The site on this MoaD/ThiS family protein, from a Gemmatimonadaceae bacterium, posed a mixed chemical problem. Its strands presented phenylalanines and other greasy side chains, while arginines, asparagines and a histidine lay around them. A binder had to cover the nonpolar surface without burying polar groups that had no partner.

Target sequence: MITIELPRSLIGPNDKGTIVLQENFRTVGDAIRALETHTPAAIDSVLDERGNLRQHVNVFLNAENTRFLNGLDTPAPDGSRIFVIGAISGG

Starting nanobody (VHH): QVQLVESGGGLVQAGDSLRLSCAASGLTFSDNSFGWFRQAPGREREFVASINWEGKPMYGTDSVKGRFAISRDNAKNTMYLQMNSLKPEDTAVYYCAAADPRVGLFDFEYWGQGTQVTVSS

Folding the sequences together gives this model.
Amino acid sequence: MITIELPRSLIGPNDKGTIVLQENFRTVGDAIRALETHTPAAIDSVLDERGNLRQHVNVFLNAENTRFLNGLDTPAPDGSRIFVIGAISGG
Amino acid sequence: QVQLVESGGGLVQAGDSLRLSCAASGLTFSDNSFGWFRQAPGREREFVASINWEGKPMYGTDSVKGRFAISRDNAKNTMYLQMNSLKPEDTAVYYCAAADPRVGLFDFEYWGQGTQVTVSS
């Protein structure tokens, strides 16, 4: 089970901010790609067309920025919480 | 009503330091998480650093980690960003933001108007 926290400023006011995935995933990237079936609009805000993390999007595994780990290849243990902090054109 | 006001920006030379401040009012400061974002002309606003209600920092990129330090002073209702070894690529408008962790730890709801930092070569 993996929990993904998505800010509504990144994905829109009508989408769920917390997604609980019951599956096990090997990596953070695999968990994020599973969002395609739950909230397809969110995946385009997080990943570019090549499947890489967008330049101004930060993904944290618990409290650690995955950019300081193995990026999307960072292992995602069961029970992990993934936080997404994006670059948004704020008001 | 919530208000966040940034200060401490300016024009400096590469290698200099600056300390940004974010004064908050209209919220219970100690209950909130805060963050710094920056936006250079023609670019998207990017995450720089955040600090939760317990004072635990998080940083956005390798280029800022080790050079920038986020801190908070709950007694003064103020958050800080210490920026050392500044580079021209740090030139941007810096915004502070606040999030109530009971809604979402990094679901930033409130934003300041920004303070300009310009680093000349």
């Amino acid at each position: 089970m993996i929990t993904i926290e998505l800010p509504r400023s990144l994905i829109g006011p009508n989408d769920k901010g917390t997604i609980v995935l019951q599956e096990n995933f090997r990596t953070v990237g695999d968990a994020i790609r599973a969002l395609e079936t739950h909230t397809p609009a969110a995946i385009d805000s997080v990943l570019d067309e090549r499947g890489n993390l967008r330049q101004h999007v930060n993904v944290f595994l618990n409290a650690e920025n995955t950019r300081f780990l193995n990026g999307l290849d960072t292992p995602a243990p069961d029970g992990s919480r993934i936080f997404v902090i994006g670059a948004i054109s704020g008001g | 009503q919530v208000q966040l006001v940034e200060s401490g920006g300016g024009l400096v030379q590469a290698g200099d330091s600056l300390r940004l401040s974010c004064a908050a009012s209209g919220l219970t400061f100690s209950d909130n998480s805060f963050g710094w974002f920056r936006q250079a002309p023609g670019r998207e606003r990017e995450f720089v650093a955040s600090i939760n209600w317990e004072g635990k920092p998080m940083y956005g990129t390798d280029s800022v980690k080790g050079r920038f330090a986020i801190s908070r002073d709950n007694a003064k209702n103020t958050m800080y960003l210490q920026m050392n070894s500044l580079k021209p690529e740090d030139t941007a408008v810096y915004y502070c933001a606040a999030a109530d962790p009971r809604v979402g730890l990094f679901d930033f709801e409130y934003w300041g108007q920004g303070t300009q930092v310009t680093v000349s070569s």

Residues are numbered sequentially along each chain, not by an antibody scheme. Nothing was measured: the structures were predicted, and each outcome came from comparing computed scores for the interfaces.

In the starting model, the binder's CDR3 placed Leu105 against target Phe83, Phe106 against target Phe83 and Ile85, and Asp107 against target Pro7 and Arg8. From CDR2, Met58 lay on target Phe60 and Ala63, and the Tyr59 backbone hydrogen-bonded to target Asn65. The framework also took part: Phe47 met target Asn58, Phe60 and Ile85, the Gly60 backbone bonded to target Asn65, and Asp62 and Lys65 rested on target Phe68.

In each round a script made replacements in the best binder so far, called the parent here.

## Round 1: M58L and D107W

M58L with D107W was inferior to the parent by the score. Binder Met58 had covered target Phe60 and Ala63, and Asp107 had formed a salt bridge with target Arg8. The variant could not be placed reliably, so its new contacts were unknown. Tryptophan is bulky and uncharged, making loss of the salt bridge a plausible cause, although branched leucine may also have fitted less well than flexible methionine.

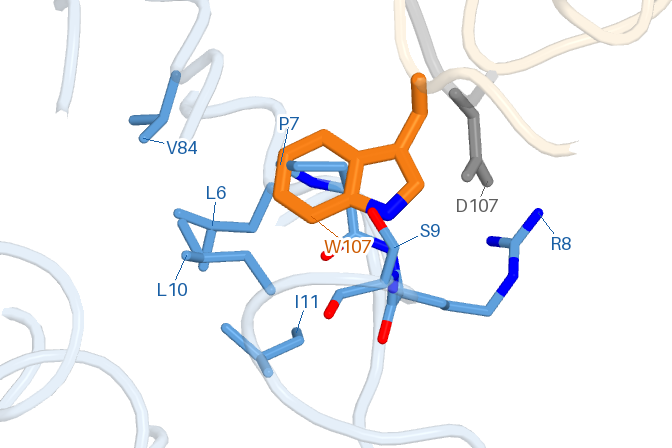
D107W laid onto the parent's pose near target Pro7, Arg8 and Ser9, with the old side chain gray, the new one orange and target residues blue. Here and below, any dashes link polar atoms that lie close in one sampled model; the text follows the consensus of the predictions, so the two can differ.

## Round 2: K56R, Y59R and D107N

By the score, K56R, Y59R and D107N made an inferior design, and no dependable pose emerged. In the parent, Lys56 had only grazed target Ala63, while Tyr59 had reached target Asn65 through its backbone. Asparagine keeps roughly the shape of aspartate but lacks the charge that had paired with target Arg8. That loss may have mattered, but the two new arginines prevented a clean test.

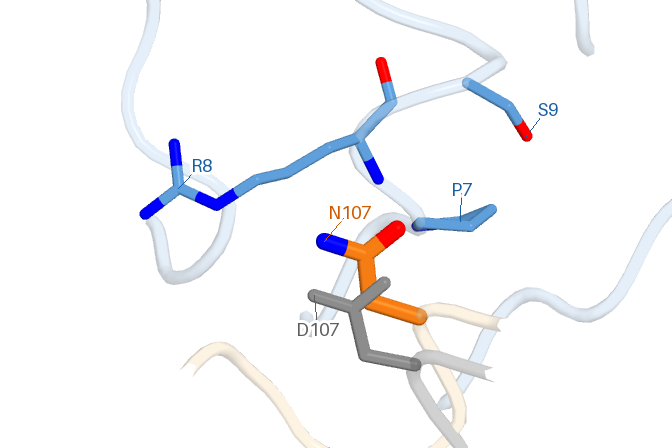
D107N beside target Pro7, Arg8 and Ser9.

## Round 3: Y59N, L105K and F106Y

The combination of Y59N, L105K and F106Y proved inferior by the score. Binder Leu105 and Phe106 had shared target Phe83, with Phe106 also touching target Ile85. The variant's position was uncertain, but a charged amine and a hydroxyl would both be costly to bury on such a nonpolar patch. Any effect of replacing binder Tyr59 could not be separated from these.

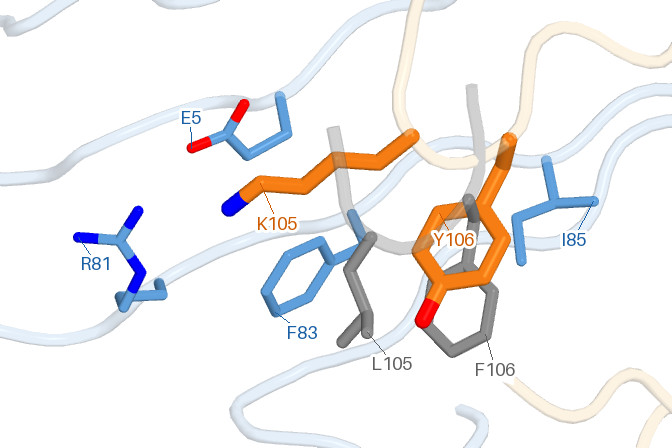
F106Y and L105K with target Glu5, Arg81, Phe83 and Ile85.

## Round 4: Y59D and D107T

Y59D and D107T also scored as inferior to the parent, without a trustworthy model of the complex. Threonine can form hydrogen bonds, but it cannot reproduce the ion pair between binder Asp107 and target Arg8. The new acid in CDR2 was unlikely to compensate, since that position had faced target Asn65 in another part of the site.

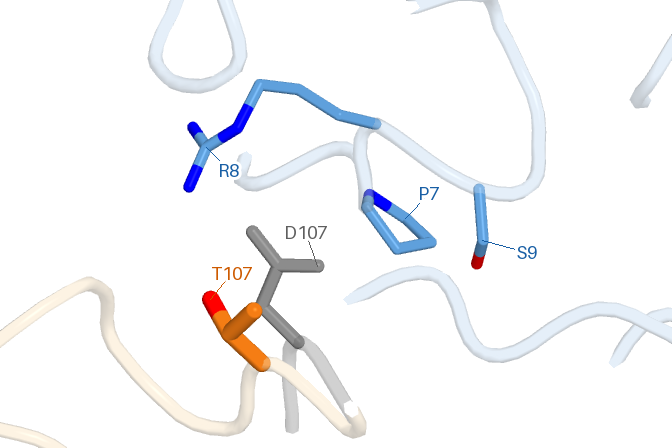
D107T superimposed on the parent's pose, next to target Pro7, Arg8 and Ser9.

## Round 5: K56N and D107G

Pairing K56N with D107G gave an inferior score, so the starting design remained the parent. The variant found no convincing placement. Binder Lys56 had little contact to lose at target Ala63, whereas glycine removed the whole side chain that had met target Pro7 and Arg8. The CDR3 replacement therefore seemed the likelier cause.

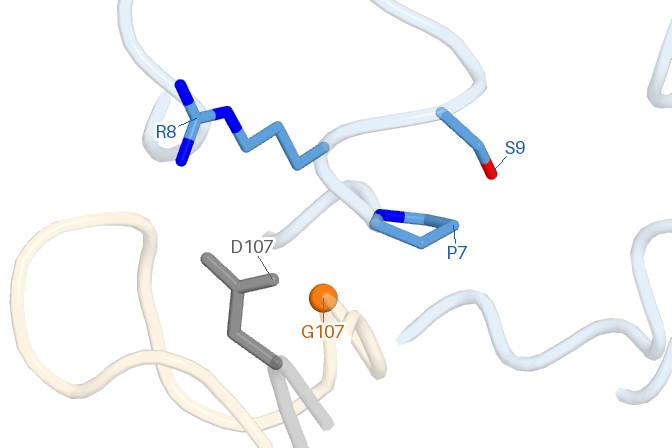
D107G and the neighboring target residues Pro7, Arg8 and Ser9.

## Round 6: K56T and L105I

K56T with L105I was superior by the score, and both were carried forward. Binder Thr56 brushed target Ala63 as lysine had, and Ile105 sat on target Phe83 as leucine had. These contacts did not explain the gain. Isoleucine preserved the nonpolar character while branching closer to the backbone, which may have suited the loop, but either replacement could have been responsible.

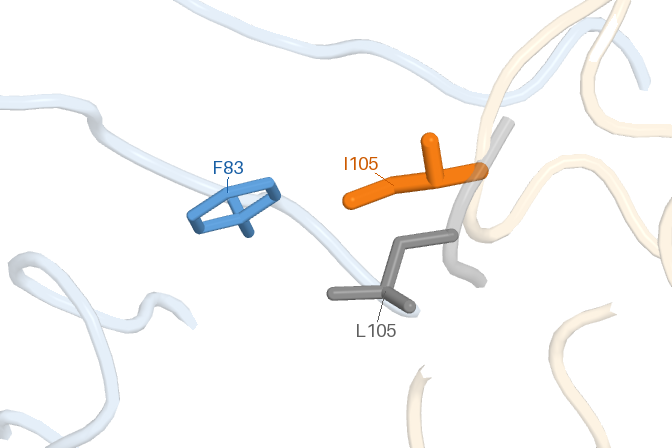
L105I next to target Phe83.

## Round 7: M58V, V103Y and D107I

Against the new parent, M58V, V103Y and D107I were far inferior by the score. In that parent, Met58 reached target Phe60, Ala63 and Phe83, and Val103 skimmed target Arg8. Binder Asp107 held the same arginine through both a salt bridge and a hydrogen bond to its backbone. With no reliable pose, the explanation was an inference: valine probably lacked methionine's reach, and isoleucine's side chain could make neither polar interaction.

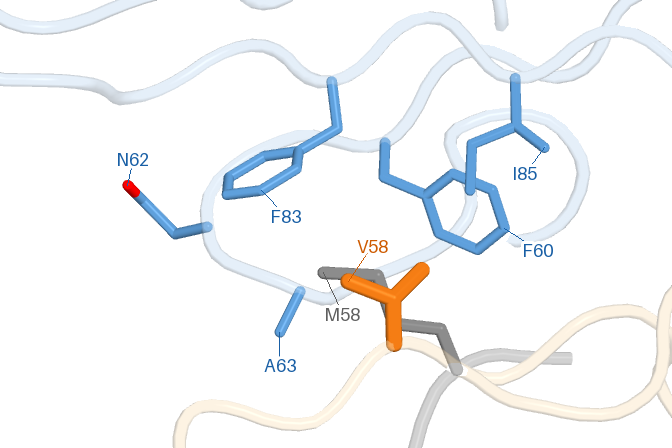
M58V among target Phe60, Ala63, Phe83 and Ile85.

## Round 8: Y59F, V103G and D107Y

A far inferior score followed Y59F, V103G and D107Y, and the binding geometry was unresolved. Phenylalanine could in principle have kept the backbone bond from binder Tyr59 to target Asn65. The other replacements looked more disruptive, since glycine could loosen CDR3 and tyrosine put a large neutral ring where an acid had engaged target Arg8.

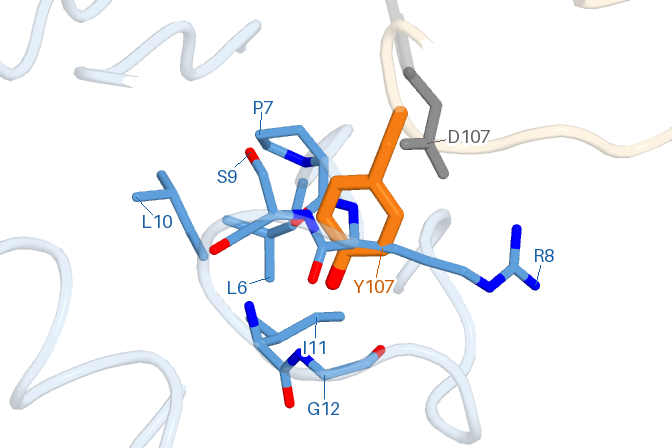
D107Y overlaid on the parent's pose, with the target stretch from Leu6 to Gly12.

## Round 9: P57F and D107G

P57F plus D107G came out far inferior by the score, with no credible docked arrangement. Binder Pro57 had made only glancing contact with target Ala63, though its ring may have helped shape CDR2. Glycine again removed the carboxylate facing target Arg8. Both replacements also allowed more backbone freedom, which may have added to the cost.

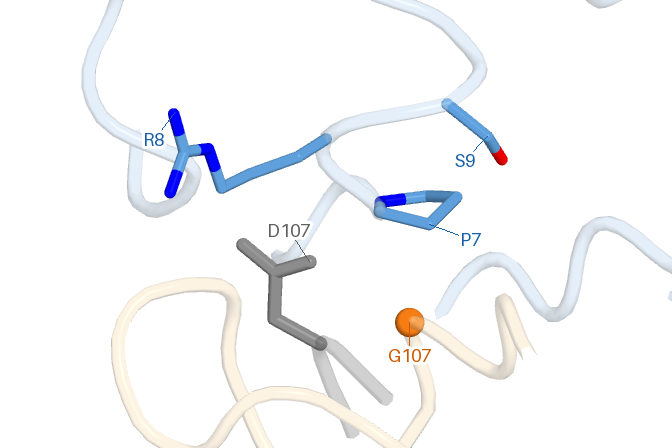
D107G shown with target Pro7, Arg8 and Ser9.

## Round 10: P57N, F106I and D107L

The variant carrying P57N, F106I and D107L was inferior by the score. Its contacts could not be assigned with confidence. Besides losing the CDR2 proline, it gave up the aromatic ring that had met target Phe83 and Ile85 and the acid that had met target Arg8. Leucine resembles aspartate in outline, but offers an arginine no complementary charge.

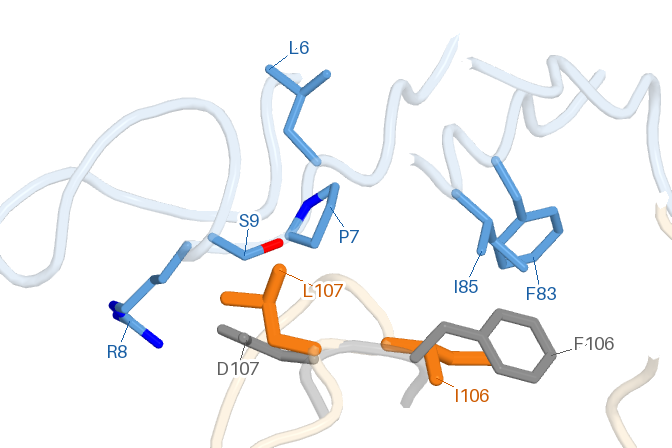
D107L and F106I placed on the parent's pose near target Pro7, Arg8, Phe83 and Ile85.

## Round 11: M58F, V103I and E109D

M58F, V103I and E109D together were far superior by the score, and all three entered the parent. Binder Phe58 lay against target Phe60 and Ala63, though it lacked methionine's contact with target Phe83. Binder Ile103, like valine, scarcely reached target Arg8. Binder Asp109 formed a salt bridge with that arginine, whereas Glu109 had made no consistent contact.

Elsewhere, binder Phe106 gained target Pro7 and Phe60, and the binder's Thr61 backbone bonded to target Asn58. A rigid ring probably suited the aromatic patch, and the shorter acid may have presented its charge better, but the gain could only be credited to the set.

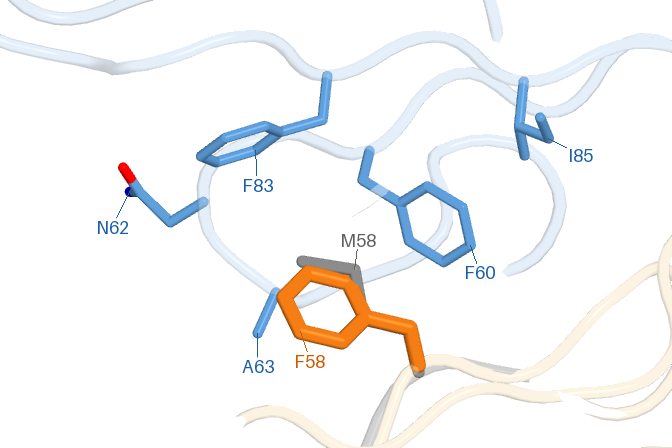
M58F with target Phe60, Asn62, Ala63, Phe83 and Ile85.

## Round 12: N52T and R102E

With N52T and R102E, the score was inferior to the parent's. Neither binder position had a stable target contact before or after. Binder Phe58 gained target Asn62 and Phe83, and Ile103 settled against target Arg8. However, framework Glu44 left target Ala87, and framework Arg45 lost both its packing and its backbone-to-backbone hydrogen bond with target Ile88. The effect appeared indirect, with the framework losses perhaps outweighing the loop gains.

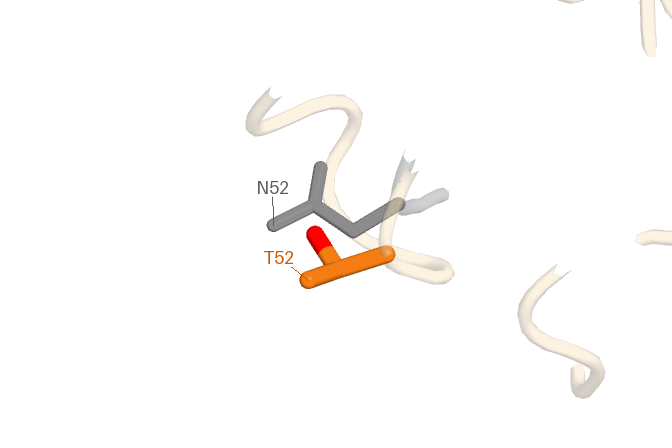
N52T, with no target residue near enough to be drawn.

## Round 13: F58I, F106P and D109E

F58I, F106P and D109E left the design far inferior by the score and without a well-defined pose. The parent's Phe106 had touched target Pro7, Phe60, Phe83, Val84 and Ile85, a surface that proline could hardly span. The variant also lost the binder's Phe58 ring and restored the glutamate that had earlier failed to pair steadily with target Arg8. Any of these could have hurt.

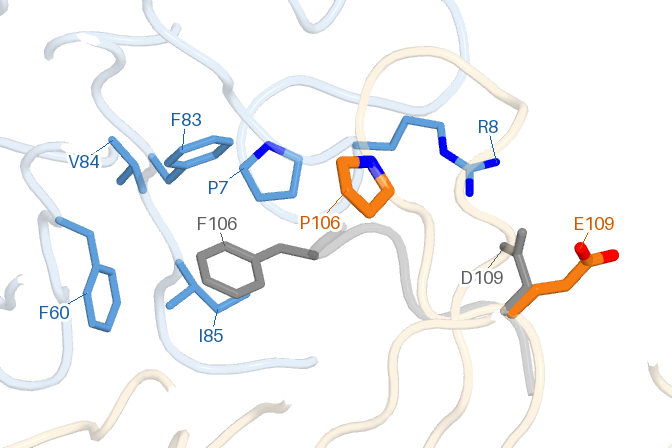
F106P and D109E laid onto the parent's pose, with target Pro7, Arg8, Phe60, Phe83 and Ile85.

## Round 14: F106I and D109H

By the score, F106I with D109H was far inferior. Binder Ile106 kept target Phe83 and Ile85 but exchanged target Pro7, Phe60 and Val84 for Glu5 and Leu6. Binder His109 made no lasting contact, so its position no longer bridged to target Arg8.

The binder shifted as well. Its Phe58 gained target Phe83, but its Glu44 lost target Ala87, and its Arg45 and Glu46 lost their hydrogen bonds to target Ile88 and His56, respectively. This suggested that CDR3 helped position the framework.

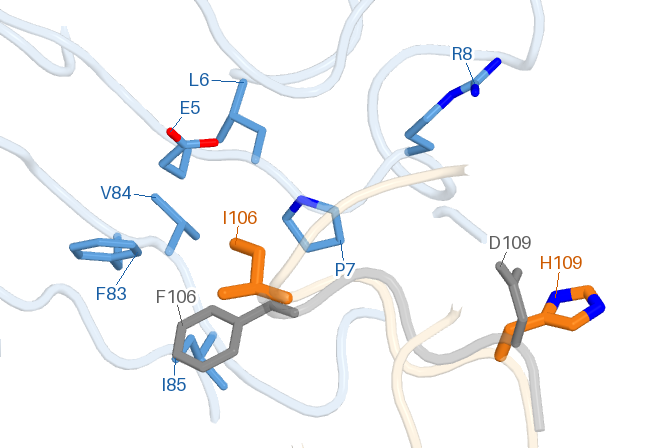
F106I and D109H with target Glu5, Leu6, Arg8, Phe83 and Ile85.

## Round 15: W53T and P101E

W53T and P101E scored about level with the parent and were not kept. Neither binder position engaged the target consistently in either design. Hydrogen bonds from binder Glu46 to target His56 and from binder Thr61 to target Asn58 disappeared, suggesting that neither was essential in this setting.

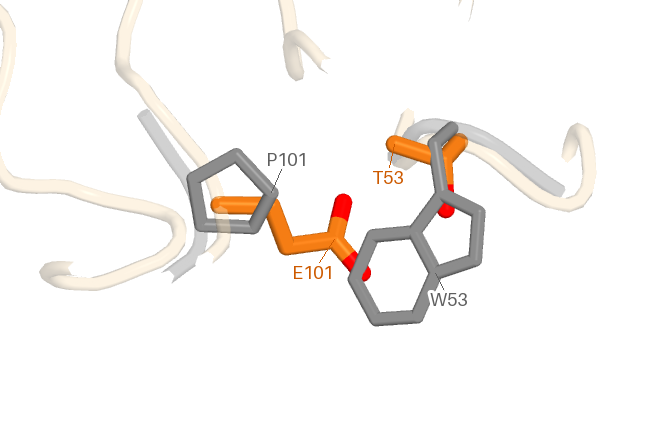
W53T and P101E, with no target residue within drawing range.

## Round 16: Y59K and D107P

The pair Y59K and D107P was far inferior by the score, and its placement was unreliable. Proline removed the acid that had held target Arg8 and restricted the CDR3 backbone. Binder Asp109 was still present but did not rescue the design. Lysine might also have disturbed the CDR2 segment that had bonded to target Asn65.

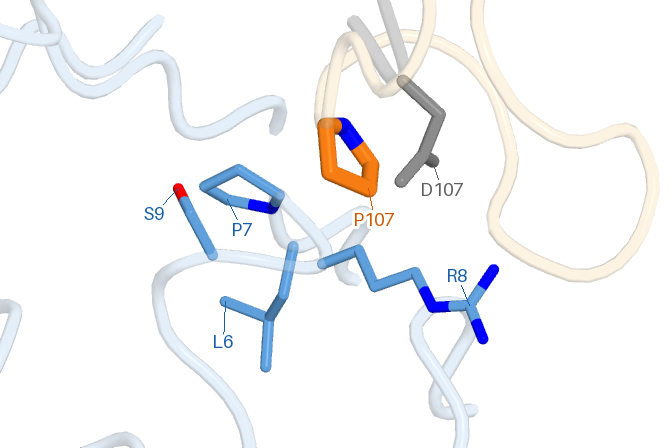
D107P beside target Leu6, Pro7, Arg8 and Ser9.

## Round 17: F58M and Y59I

F58M and Y59I produced a far inferior score. Locally, little seemed amiss: binder Met58 touched target Phe60 and Ala63 and added Phe83, while Ile59 kept the backbone bond to target Asn65 and gained target Phe68. Farther away, binder Glu44, Glu46 and Thr61 lost their contacts with target Ala87, His56 and Asn58, respectively. The two aromatic residues may have seated the binder better, even though their replacements touched more neighbors.

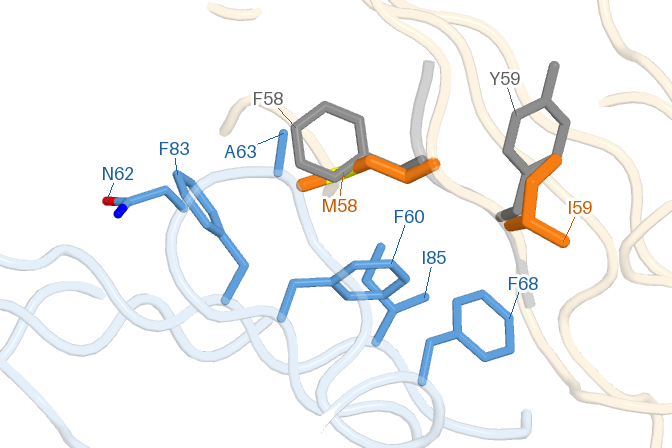
F58M and Y59I with target Phe60, Ala63, Phe68 and Phe83.

## Round 18: I105V, F106R and D109Y

I105V, F106R and D109Y were far inferior by the score, yielding no pose worth interpreting. Valine shortened the side chain that had rested on target Phe83, arginine put a charge at the position facing the hydrophobic center, and tyrosine removed an acidic partner of target Arg8. Each was a plausible liability.

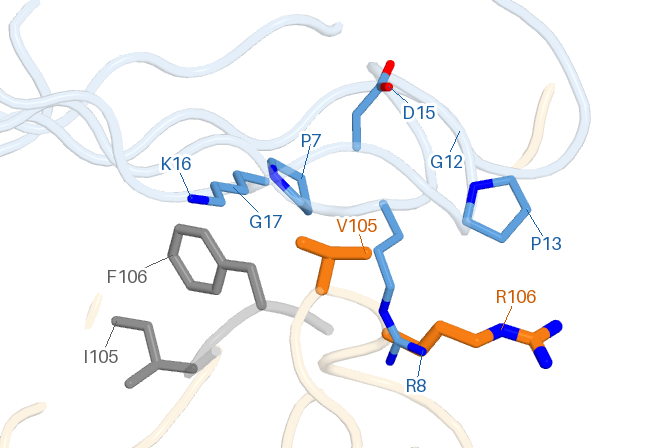
F106R and I105V overlaid on the parent's pose, with target Pro7, Arg8, Pro13, Asp15 and Lys16.

## Round 19: N32Y and W53T

N32Y with W53T was superior by the score, and both were retained. Neither the CDR1 position nor the CDR2 position had a persistent target contact before or after, and the bond from binder Thr61 to target Asn58 was lost. The contacts thus offered no explanation. W53T had made little difference alongside P101E, which hinted at a role for binder Tyr32, but no variant isolated it.

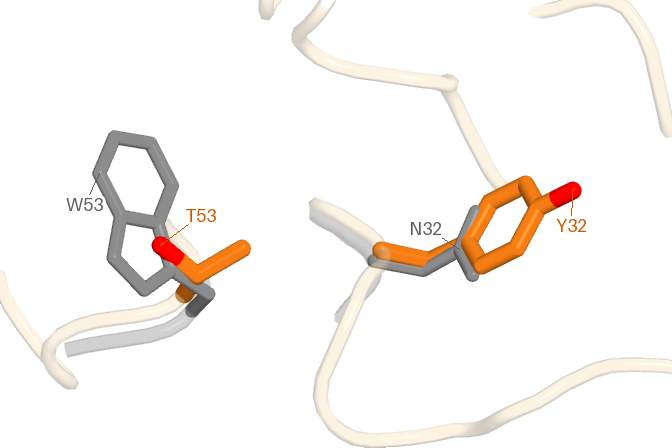
N32Y and W53T, with no target residue close enough to appear.

## The resulting design

The round 19 design was the best overall, far superior to the start by the score and with a confidently predicted interface. It carried N32Y, W53T, K56T, M58F, V103I, L105I and E109D.

Final sequence: QVQLVESGGGLVQAGDSLRLSCAASGLTFSDYSFGWFRQAPGREREFVASINTEGTPFYGTDSVKGRFAISRDNAKNTMYLQMNSLKPEDTAVYYCAAADPRIGIFDFDYWGQGTQVTVSS

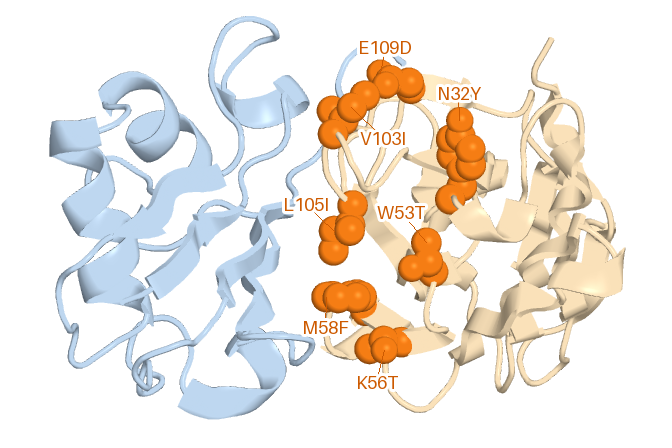
The whole final complex, with the target pale blue, the binder pale orange and side chains that differ from the start as orange spheres.

## What the predictions favored

The predictions favored a nonpolar cover for target Phe60, Phe83 and Ile85. Binder Phe106 sat at its center, supported by Phe58, Ile105 and framework Phe47. The best designs had phenylalanine at binder positions 58 and 106 and a branched aliphatic side chain at 105.

Beside that patch, they favored two short acids, binder Asp107 and Asp109, both paired with target Arg8. Every variant that replaced Asp107, Phe106 or the acquired Asp109 was inferior by the score. Those replacements always came with others, so the evidence lay in the repeated pattern.

The remaining interface relied on backbone and framework. Binder Tyr59 bonded to target Asn65 through its backbone, yet no variant that replaced its side chain fared well. Binder Phe37, Arg45 and Trp111 gathered around target Ile88, Glu44 met target Ala87, Glu46 bonded to target His56, and Asp62 and Lys65 lay on target Phe68.

For predicted binding, the changes to avoid were neutralizing either aspartate, trading the central rings for smaller side chains, putting polar or charged groups against the hydrophobic strands, and gaining loop contacts at the expense of the framework's hold on target Ala87 and Ile88.